# Reading an antibody interface with fumarase D

Our starting design is an antibody Fv set against a largely helical face of fumarase D from Enterobacterales.

Target sequence: MRMSEIETNQDIYHDACFVAGMCCMKLASEGGEINRERLAIELMRLLGTLIEKREECPPSLLFAIEQLRGEPDDEVGGESY

Starting design: VH: QVQLQQSRAELARPGASVKMSCKASGYTFTLYKIQWVKQRPGQALEWIGYIRPANGRTKNNQKFKDKATLTADKSSSTAYMQLSSLTSDDSAVYYCARASGHNDYWGQGTTLTVSS VL: DIVLTQSPAILSVTPGDSVSLSCRASQSIRFLIHWYQQRSHESPRLLITYLTLRLSGIPSRFSGNGSGTDFTLNINSVETEDFGMYFCQQILSYPYTFGGGTKLEIK

Predicted starting complex, target first:
Amino acid sequence: MRMSEIETNQDIYHDACFVAGMCCMKLASEGGEINRERLAIELMRLLGTLIEKREECPPSLLFAIEQLRGEPDDEVGGESY
Amino acid sequence: QVQLQQSRAELARPGASVKMSCKASGYTFTLYKIQWVKQRPGQALEWIGYIRPANGRTKNNQKFKDKATLTADKSSSTAYMQLSSLTSDDSAVYYCARASGHNDYWGQGTTLTVSS
Amino acid sequence: DIVLTQSPAILSVTPGDSVSLSCRASQSIRFLIHWYQQRSHESPRLLITYLTLRLSGIPSRFSGNGSGTDFTLNINSVETEDFGMYFCQQILSYPYTFGGGTKLEIK
């Protein structure tokens, strides 16, 4: 099974950039360091709230979390220039 | 529509290496990680790792560190997994999948049989 | 590595029954759990992500709940197409391990 949503994939990416940008601006307003870990924490807090309240979760939030959360990647695999 | 098309079944001898492919279509290849999963007959799924096609970086299950090598070719929108030093324990179906948390796309699986 | 223990290993039911499948983690994984379905001779299919979030197209008879280390996948009124294997997966930390699976079969 699957969803056929090419245009939705582009919308998800753009919306994820927007929500990540909002988190960056929030961290900036608090005067703290902005980095991958801090952004992921903010996004995870948003997700946790939605889960607890049983609310809908935008696909873009999940995308952003999965791009940013976790340890840095291990090593460069096989990228060509 | 999103598709992940995997290469044909492989038959190999112990000690050899194989390289299987996962051709992506229907989306922007560089926006999403490609995950790889192993499943031996009648058994559970095992997480091998993922690759980020945009830059070739990976995250690998330590169990497969010396077994599986993940690569990607942006120009052909194809991810690859090479398995080395094959043993009968490597006989399994291997899946590639695009993980997005909201969307779920899987290849059809590539069956590897390792026999003497 | 975080170990996920699924029970029962086999669950035999009649279409129309409601069932609960258990997944227990060796340490707290918060809400960082996914549930997959795999029908015979098919690729796995993600049903529920992040504890409770059903993917688009997944029937509402599927639901997830739990917390910490104890998690449940519920299927209200099993349909004939629901028979197959079910796996949980933790995504708290690498490697993202799977449970051993529960086979849902017709009685």
């Amino acid at each position: 099974m699957r969803m056929s949503e090419i245009e939705t994939n582009q919308d998800i990416y753009h919306d994820a950039c927007f929500v990540a940008g909002m988190c960056c601006m929030k961290l900036a307003s608090e005067g703290g360091e902005i980095n991958r870990e801090r952004l992921a924490i903010e996004l995870m807090r948003l997700l946790g709230t939605l889960i607890e309240k049983r609310e809908e979760c935008p696909p873009s939030l999940l995308f952003a979390i999965e791009q940013l959360r976790g340890e840095p990647d291990d090593e460069v695999g096989g990228e060509s220039y | 529509q999103v598709q992940l098309q995997q290469s044909r079944a492989e038959l190999a001898r112990p000690g050899a290496s194989v390289k299987m492919s996962c051709k992506a279509s229907g989306y922007t290849f560089t926006l999403y990680k490609i995950q790889w999963v192993k499943q031996r007959p009648g058994q559970a799924l095992e997480w091998i790792g993922y690759i980020r096609p945009a830059n070739g970086r990976t995250k690998n299950n330590q169990k497969f560190k010396d077994k599986a090598t993940l690569t990607a070719d942006k120009s052909s929108s194809t991810a690859y997994m090479q398995l080395s030093s094959l043993t009968s324990d490597d006989s399994a179906v291997y899946y590639c999948a695009r993980a997005s948390g909201h969307n779920d796309y899987w290849g059809q699986g590539t069956t590897l049989t390792v026999s003497s | 590595d975080i170990v996920l223990t699924q029970s029962p290993a086999i669950l035999s039911v009649t279409p129309g029954d409601s069932v609960s499948l258990s997944c227990r983690a060796s340490q707290s994984i918060r809400f960082l759990i996914h549930w997959y379905q795999q029908r015979s001779h098919e690729s796995p299919r993600l049903l529920i992500t992040y504890l409770t979030l059903r993917l688009s197209g997944i029937p509402s008879r599927f639901s997830g709940n739990g917390s910490g280390t104890d998690f449940t996948l519920n299927i209200n009124s099993v349909e004939t197409e629901d028979f197959g294997m079910y796996f949980c997966q933790q995504i708290l930390s690498y490697p993202y391990t799977f449970g051993g699976g529960t086979k849902l079969e017709i009685k």

Every structure and every change in binding described here comes from computation, not experiment. Residues are numbered sequentially along each chain, without an antibody numbering scheme. Binder residues are labelled heavy or light, and unlabelled residues belong to the target.

The light chain covers a hydrophobic patch, with light F31 against M44, L47, G48 and I51, and light Y50 against L47, L62 and E66. Heavy L31 and heavy Y32 meet a second patch around N9, Y13 and F63. In CDR-H2, heavy R52 and heavy K59 form salt bridges with an acidic loop containing E71, D73 and D74.

Each variant is built on the best design so far, the incumbent, and compared with it.

## 1. Light S56→D

Light S56, in CDR-L2, has no persistent contact with the target. With aspartate here, predicted affinity is lower. The new side chain finds no partner either, and although heavy K59 now rests against E71, the contacts do not explain the loss.

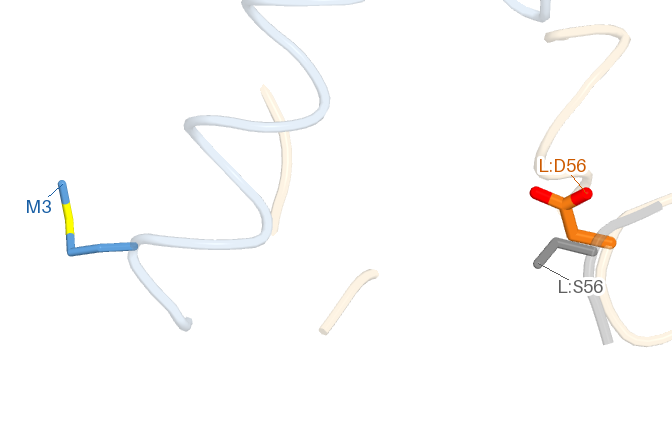
Light S56→D near target M3, with the old side chain gray, the new one orange and the target blue. Throughout, dashed lines are the polar contacts of just the one model drawn; some don't hold up in repeat predictions, and the text doesn't count them.

## 2. Heavy L31→N + light L92→Y

Heavy L31, in CDR-H1, lies against Y13 and hydrogen-bonds to Q67 through its backbone, while the backbone of light L92, in CDR-L3, bonds to R69. The variant is a much poorer predicted binder and cannot be placed reliably on the target. Asparagine may cover Y13 poorly, or tyrosine may crowd its surroundings, but the two effects cannot be separated.

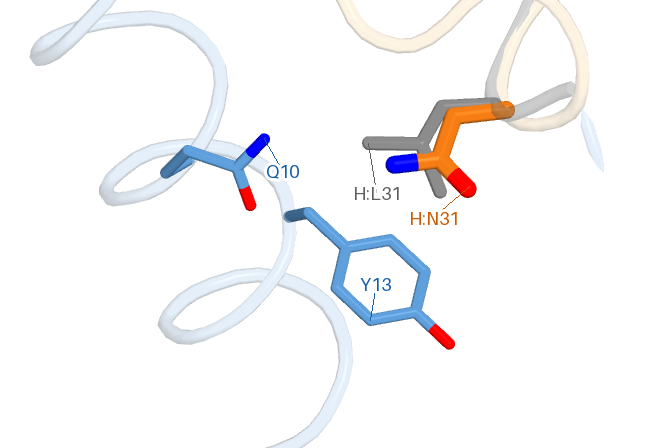
Heavy L31→N with target Q10 and Y13, the variant overlaid on the incumbent's pose.

## 3. Heavy R98→G

Heavy R98 sits at the base of CDR-H3 and only grazes N9. Glycine is predicted to diminish binding sharply, and no dependable pose emerges. Since so little direct contact is at stake, the arginine probably helps hold the loop in shape.

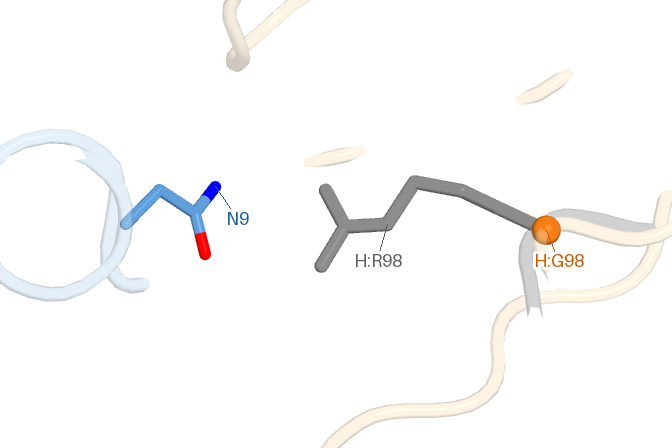
Heavy R98→G with target N9, the variant overlaid on the incumbent's pose.

## 4. Heavy K33→A + light I91→T

Heavy K33, in CDR-H1, hydrogen-bonds to the backbone of E66, and light I91, in CDR-L3, bonds to R69 through its own backbone. Together the substitutions are predicted to be harmless, but offer no gain and are not kept.

Threonine preserves the R69 bond, as a backbone interaction allows. Alanine loses E66, and heavy R52 gives up its bonds to Q67 and its packing against D73. These contacts appear dispensable in this setting.

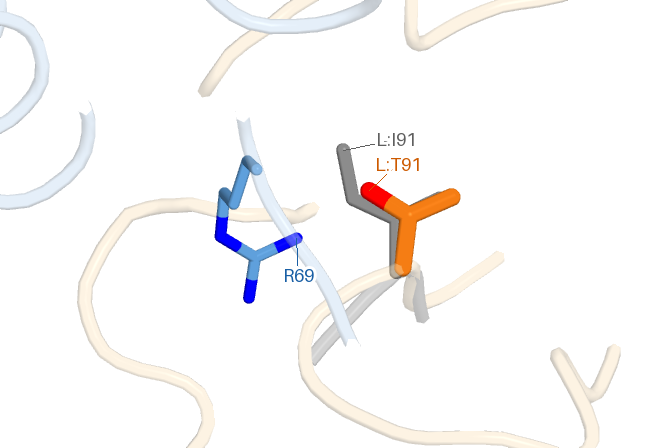
Light I91→T beside target R69.

## 5. Heavy G26→D

Heavy G26, in CDR-H1, makes only glancing contact with N9. Predicted affinity is essentially unchanged, and the incumbent stays. Aspartate touches N9 just as lightly, which suggests a position too peripheral for the added charge to matter.

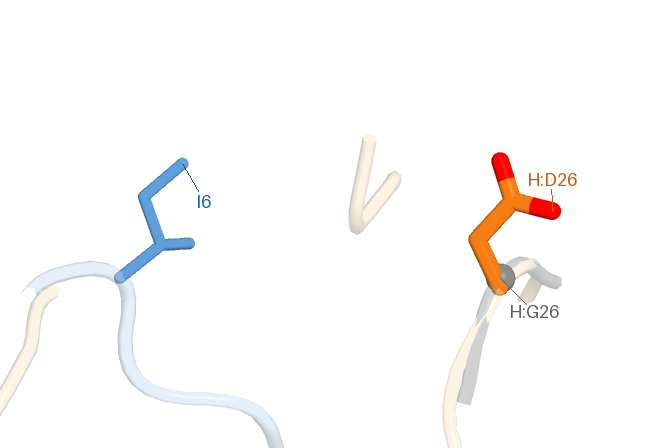
Heavy G26→D near target I6.

## 6. Heavy N103→Y

Heavy N103, in CDR-H3, just reaches N9. The variant is level with the incumbent by the score and is set aside. Tyrosine settles against I12, but heavy L31 loses its backbone bond to Q67, and heavy D73 comes close to the similarly charged target E79. These costs may cancel the new packing.

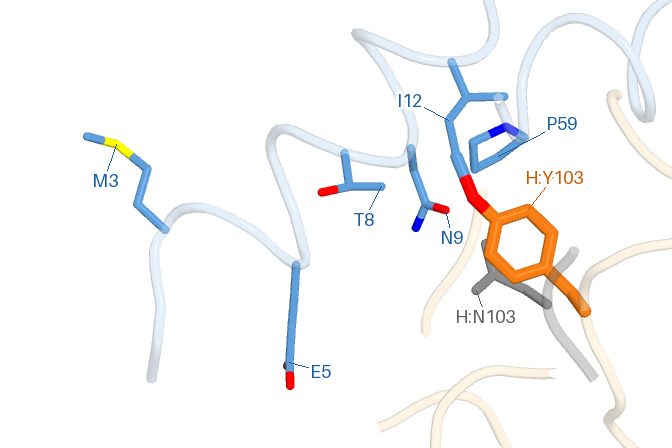
Heavy N103→Y among target residues including T8, N9, I12 and P59.

## 7. Heavy R98→Y

Heavy R98, with its faint contact to N9, now becomes an aromatic residue. The substitution is predicted to be harmful, and the pose is uncertain. Neither glycine nor bulky tyrosine stands in for arginine, so the loop may depend on its charge or hydrogen bonding as well as its size.

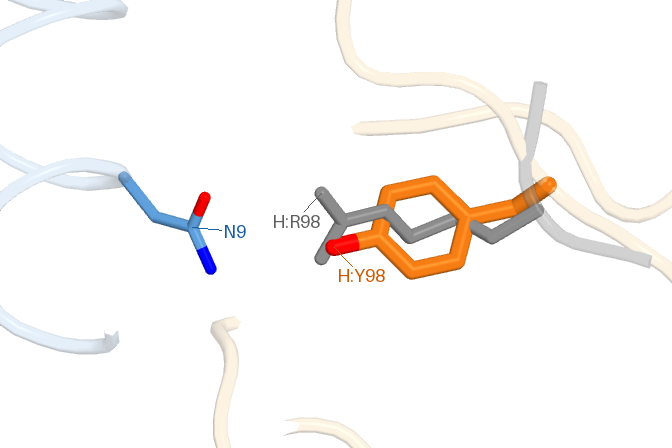
Heavy R98→Y with target N9, the variant overlaid on the incumbent's pose.

## 8. Light Y50→E

Light Y50, in CDR-L2, lies against L47, L62 and E66 and hydrogen-bonds to E66. Predicted affinity is far lower with glutamate, and the complex has no well-defined arrangement. The likely penalty comes from uncovering the leucines while bringing a negative charge up to E66.

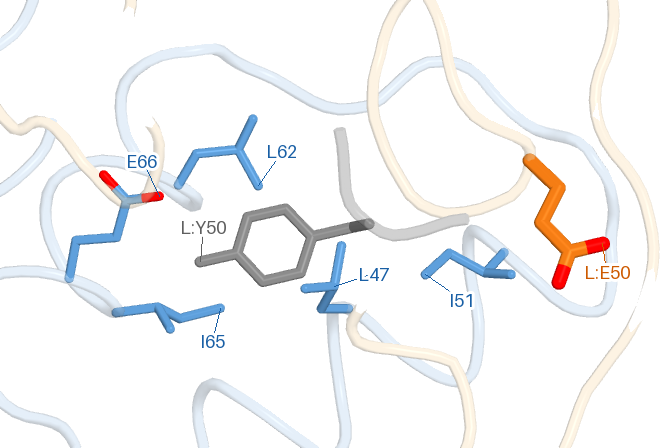
Light Y50→E with target L47, I51, L62, I65 and E66, the variant overlaid on the incumbent's pose.

## 9. Light R30→D

Light R30, in CDR-L1, brushes M44. The aspartate variant is a better predicted binder and becomes the incumbent.

Light D30 makes no lasting target contact, and heavy R52 loses its hydrogen bonds to Q67, so the contacts do not account for the gain. A longer-range effect of reversing the charge is one possibility.

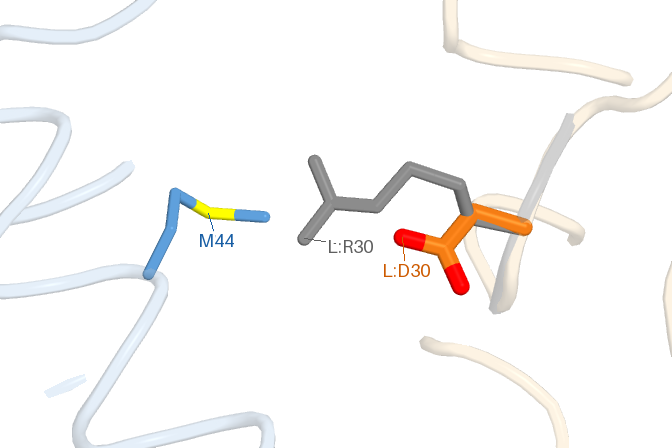
Light R30→D near target M44.

## 10. Light L51→K

Light L51, in CDR-L2, has no regular partner on the target. Lysine is predicted neither to boost nor to diminish binding, and is not retained. It skims I51, while heavy R52 regains a bond to the Q67 backbone. The new charge probably stays in solvent, where it costs little.

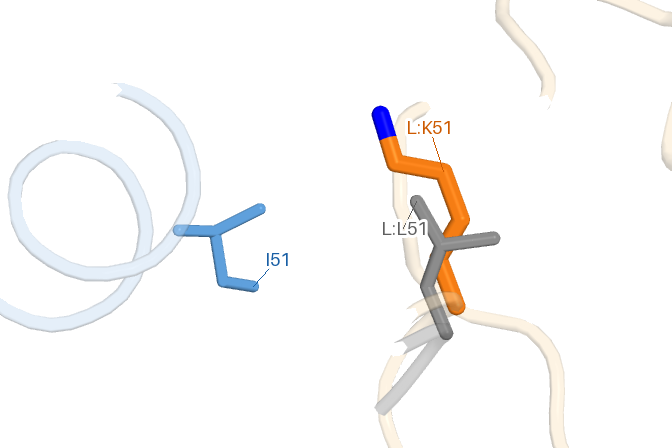
Light L51→K beside target I51.

## 11. Light R54→D

In the current incumbent, light R54 of CDR-L2 meets the target's N-terminus, pairing backbone to backbone with M1 and M3 and leaning on R2. The variant is inferior by the score.

Aspartate makes only a marginal contact with E56, and the backbone bond from heavy L31 to Q67 disappears. Losing the N-terminal contacts plausibly contributes. The same charge reversal thus fares differently at light positions 30 and 54.

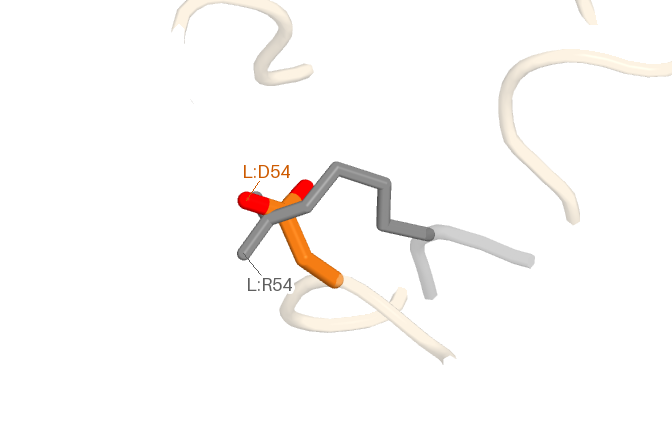
Light R54→D, with the incumbent overlaid on the new pose and no target residue near enough to draw.

## 12. Light Y50→D

Light Y50 still covers L47 and L62 and hydrogen-bonds to E66. Aspartate is predicted to be very harmful, leaving no trustworthy pose. Both acidic replacements now support the same inference: a carboxylate is ill suited to a site made of leucines and a glutamate.

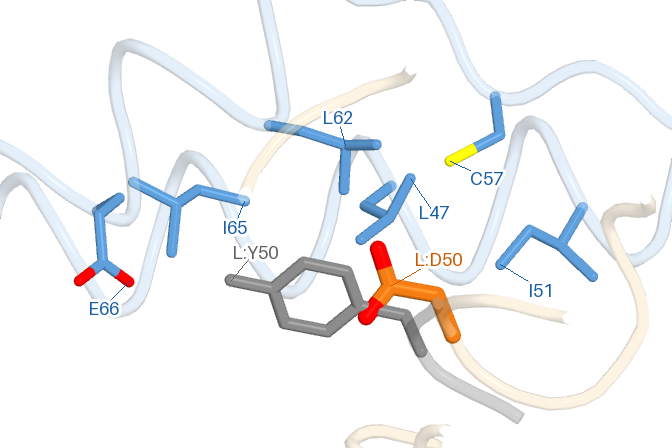
Light Y50→D among target residues including L47, L62 and E66.

## 13. Heavy Y32→G + heavy S100→K

Heavy Y32, in CDR-H1, rests on F63, while heavy S100, in CDR-H3, scarcely reaches E66. The pair is predicted to boost binding, and both substitutions join light R30→D in the incumbent.

The pose shifts. Heavy K100 lies along N9 and F63 and hydrogen-bonds to N9, and the backbone of heavy G32 takes over the Q67 bond from heavy L31, which now reaches F63. Heavy K33 and heavy R52 gain bonds to the backbones of R69 and Q67, respectively. Meanwhile, D73 loses its bond with heavy Y50 and its packing with heavy R52.

Removing the ring may make room for lysine, whose hydrocarbon stem can cover F63 while its tip meets N9. Neither substitution is tested alone, so the credit belongs to the pair.

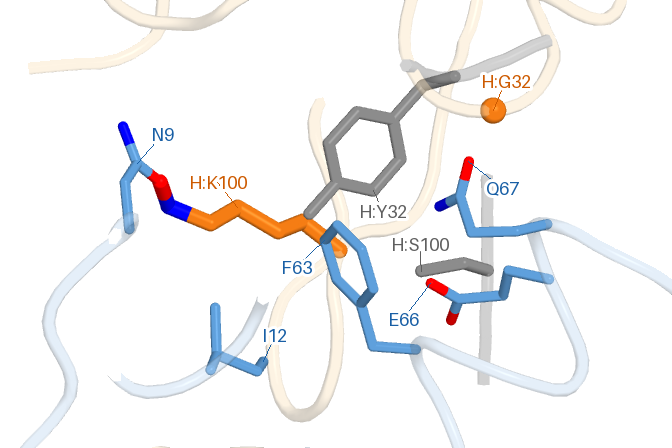
Heavy Y32→G + heavy S100→K with target N9, I12, F63, E66 and Q67, the earlier binder overlaid on the new pose.

## 14. Heavy R52→K + light F31→M

Heavy R52 bonds to the backbones of Q67 and R69, close to the like charge of R36. Light F31, in CDR-L1, spans M44, L47, G48 and I51. By the score, this variant is greatly inferior.

In a shifted pose, lysine trades the backbone bonds for a salt bridge to D73, still near R36, and methionine retains only L47. Heavy L31 leaves F63, and heavy K33 and light L92 lose their bonds to R69. Although charge and hydrophobic character are conserved, the interface may need arginine's branched hydrogen-bond donors, phenylalanine's flat face, or both.

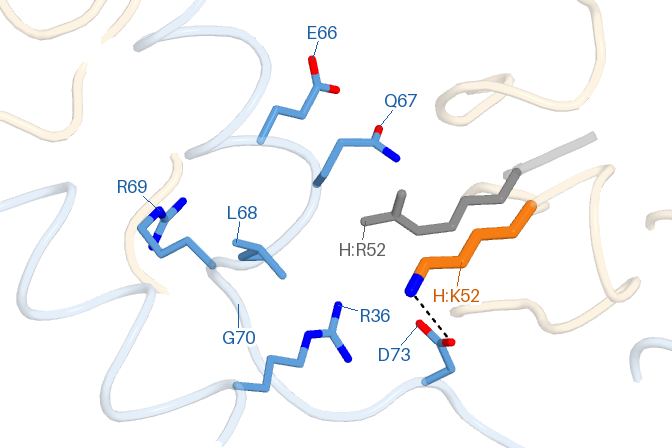
Heavy R52→K among target residues including R36, Q67, R69 and D73.

## 15. Heavy G101→P

Heavy G101, in CDR-H3, hydrogen-bonds to E66 through its backbone. Proline gives a poorer predicted binder.

Its ring contacts L62 and F63, and light L32 picks up Y81, but the E66 bond is gone, as is a bond from heavy H102 to the C57 backbone. Proline lacks an amide hydrogen and restricts loop geometry, which may cost more than the packing returns.

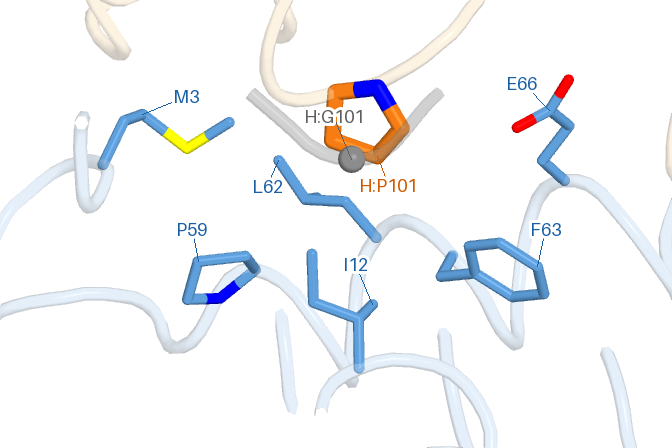
Heavy G101→P among target residues including P59, L62, F63 and E66.

## 16. Heavy L31→W

Heavy L31 now sits against Y13 and F63. Predicted affinity is higher with tryptophan, and the substitution is kept.

The indole holds both contacts and extends to N9. Heavy Y27 also meets F63, while heavy K100 leaves it and heavy G101 loses its bond to E66. Broader coverage of this aromatic patch seems to outweigh those losses, which also suggests that proline's penalty involves more than the E66 bond.

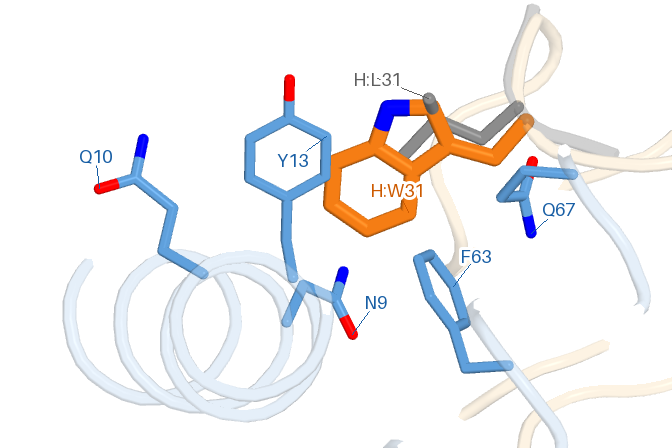
Heavy L31→W with target N9, Q10, Y13, F63 and Q67.

## The resulting design

The best design carries light R30→D + heavy Y32→G + heavy S100→K + heavy L31→W. It is a far better predicted binder than the starting design, and its interface is modelled with confidence.

Final design: VH: QVQLQQSRAELARPGASVKMSCKASGYTFTWGKIQWVKQRPGQALEWIGYIRPANGRTKNNQKFKDKATLTADKSSSTAYMQLSSLTSDDSAVYYCARAKGHNDYWGQGTTLTVSS VL: DIVLTQSPAILSVTPGDSVSLSCRASQSIDFLIHWYQQRSHESPRLLITYLTLRLSGIPSRFSGNGSGTDFTLNINSVETEDFGMYFCQQILSYPYTFGGGTKLEIK

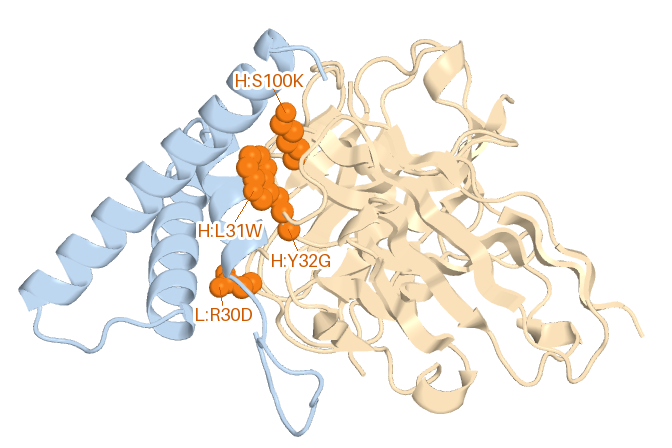
The final complex, with the target pale blue, the binder pale orange and side chains that differ from the start as orange spheres.

## What this target wants from a binder

The predictions favor aromatic cover on both helical patches. On the light chain, that means light F31 over M44, L47, G48 and I51, and light Y50 over L47 and L62, flanked by leucines at light positions 32, 51 and 53. On the heavy chain, it means a broad ring at position 31 across N9, Y13 and F63, supported by heavy Y27. Nearby, tiny heavy G32 and long heavy K100 are favored as a pair.

Polar contacts border these patches in the final model. Heavy R52 bonds to the backbone of E66, Q67 and R69, heavy H102 bonds to that of C57, and heavy K59 pairs with D73. Aspartate is preferred to arginine at light position 30, for reasons the contacts leave open.

The predictions argue against acidic residues at light position 50 above all, and against aspartate at light positions 54 and 56. They also disfavor proline at heavy position 101, the pair heavy L31→N + light L92→Y, and the seemingly conservative heavy R52→K + light F31→M. Finally, they favor keeping heavy R98, even though it hardly meets the target.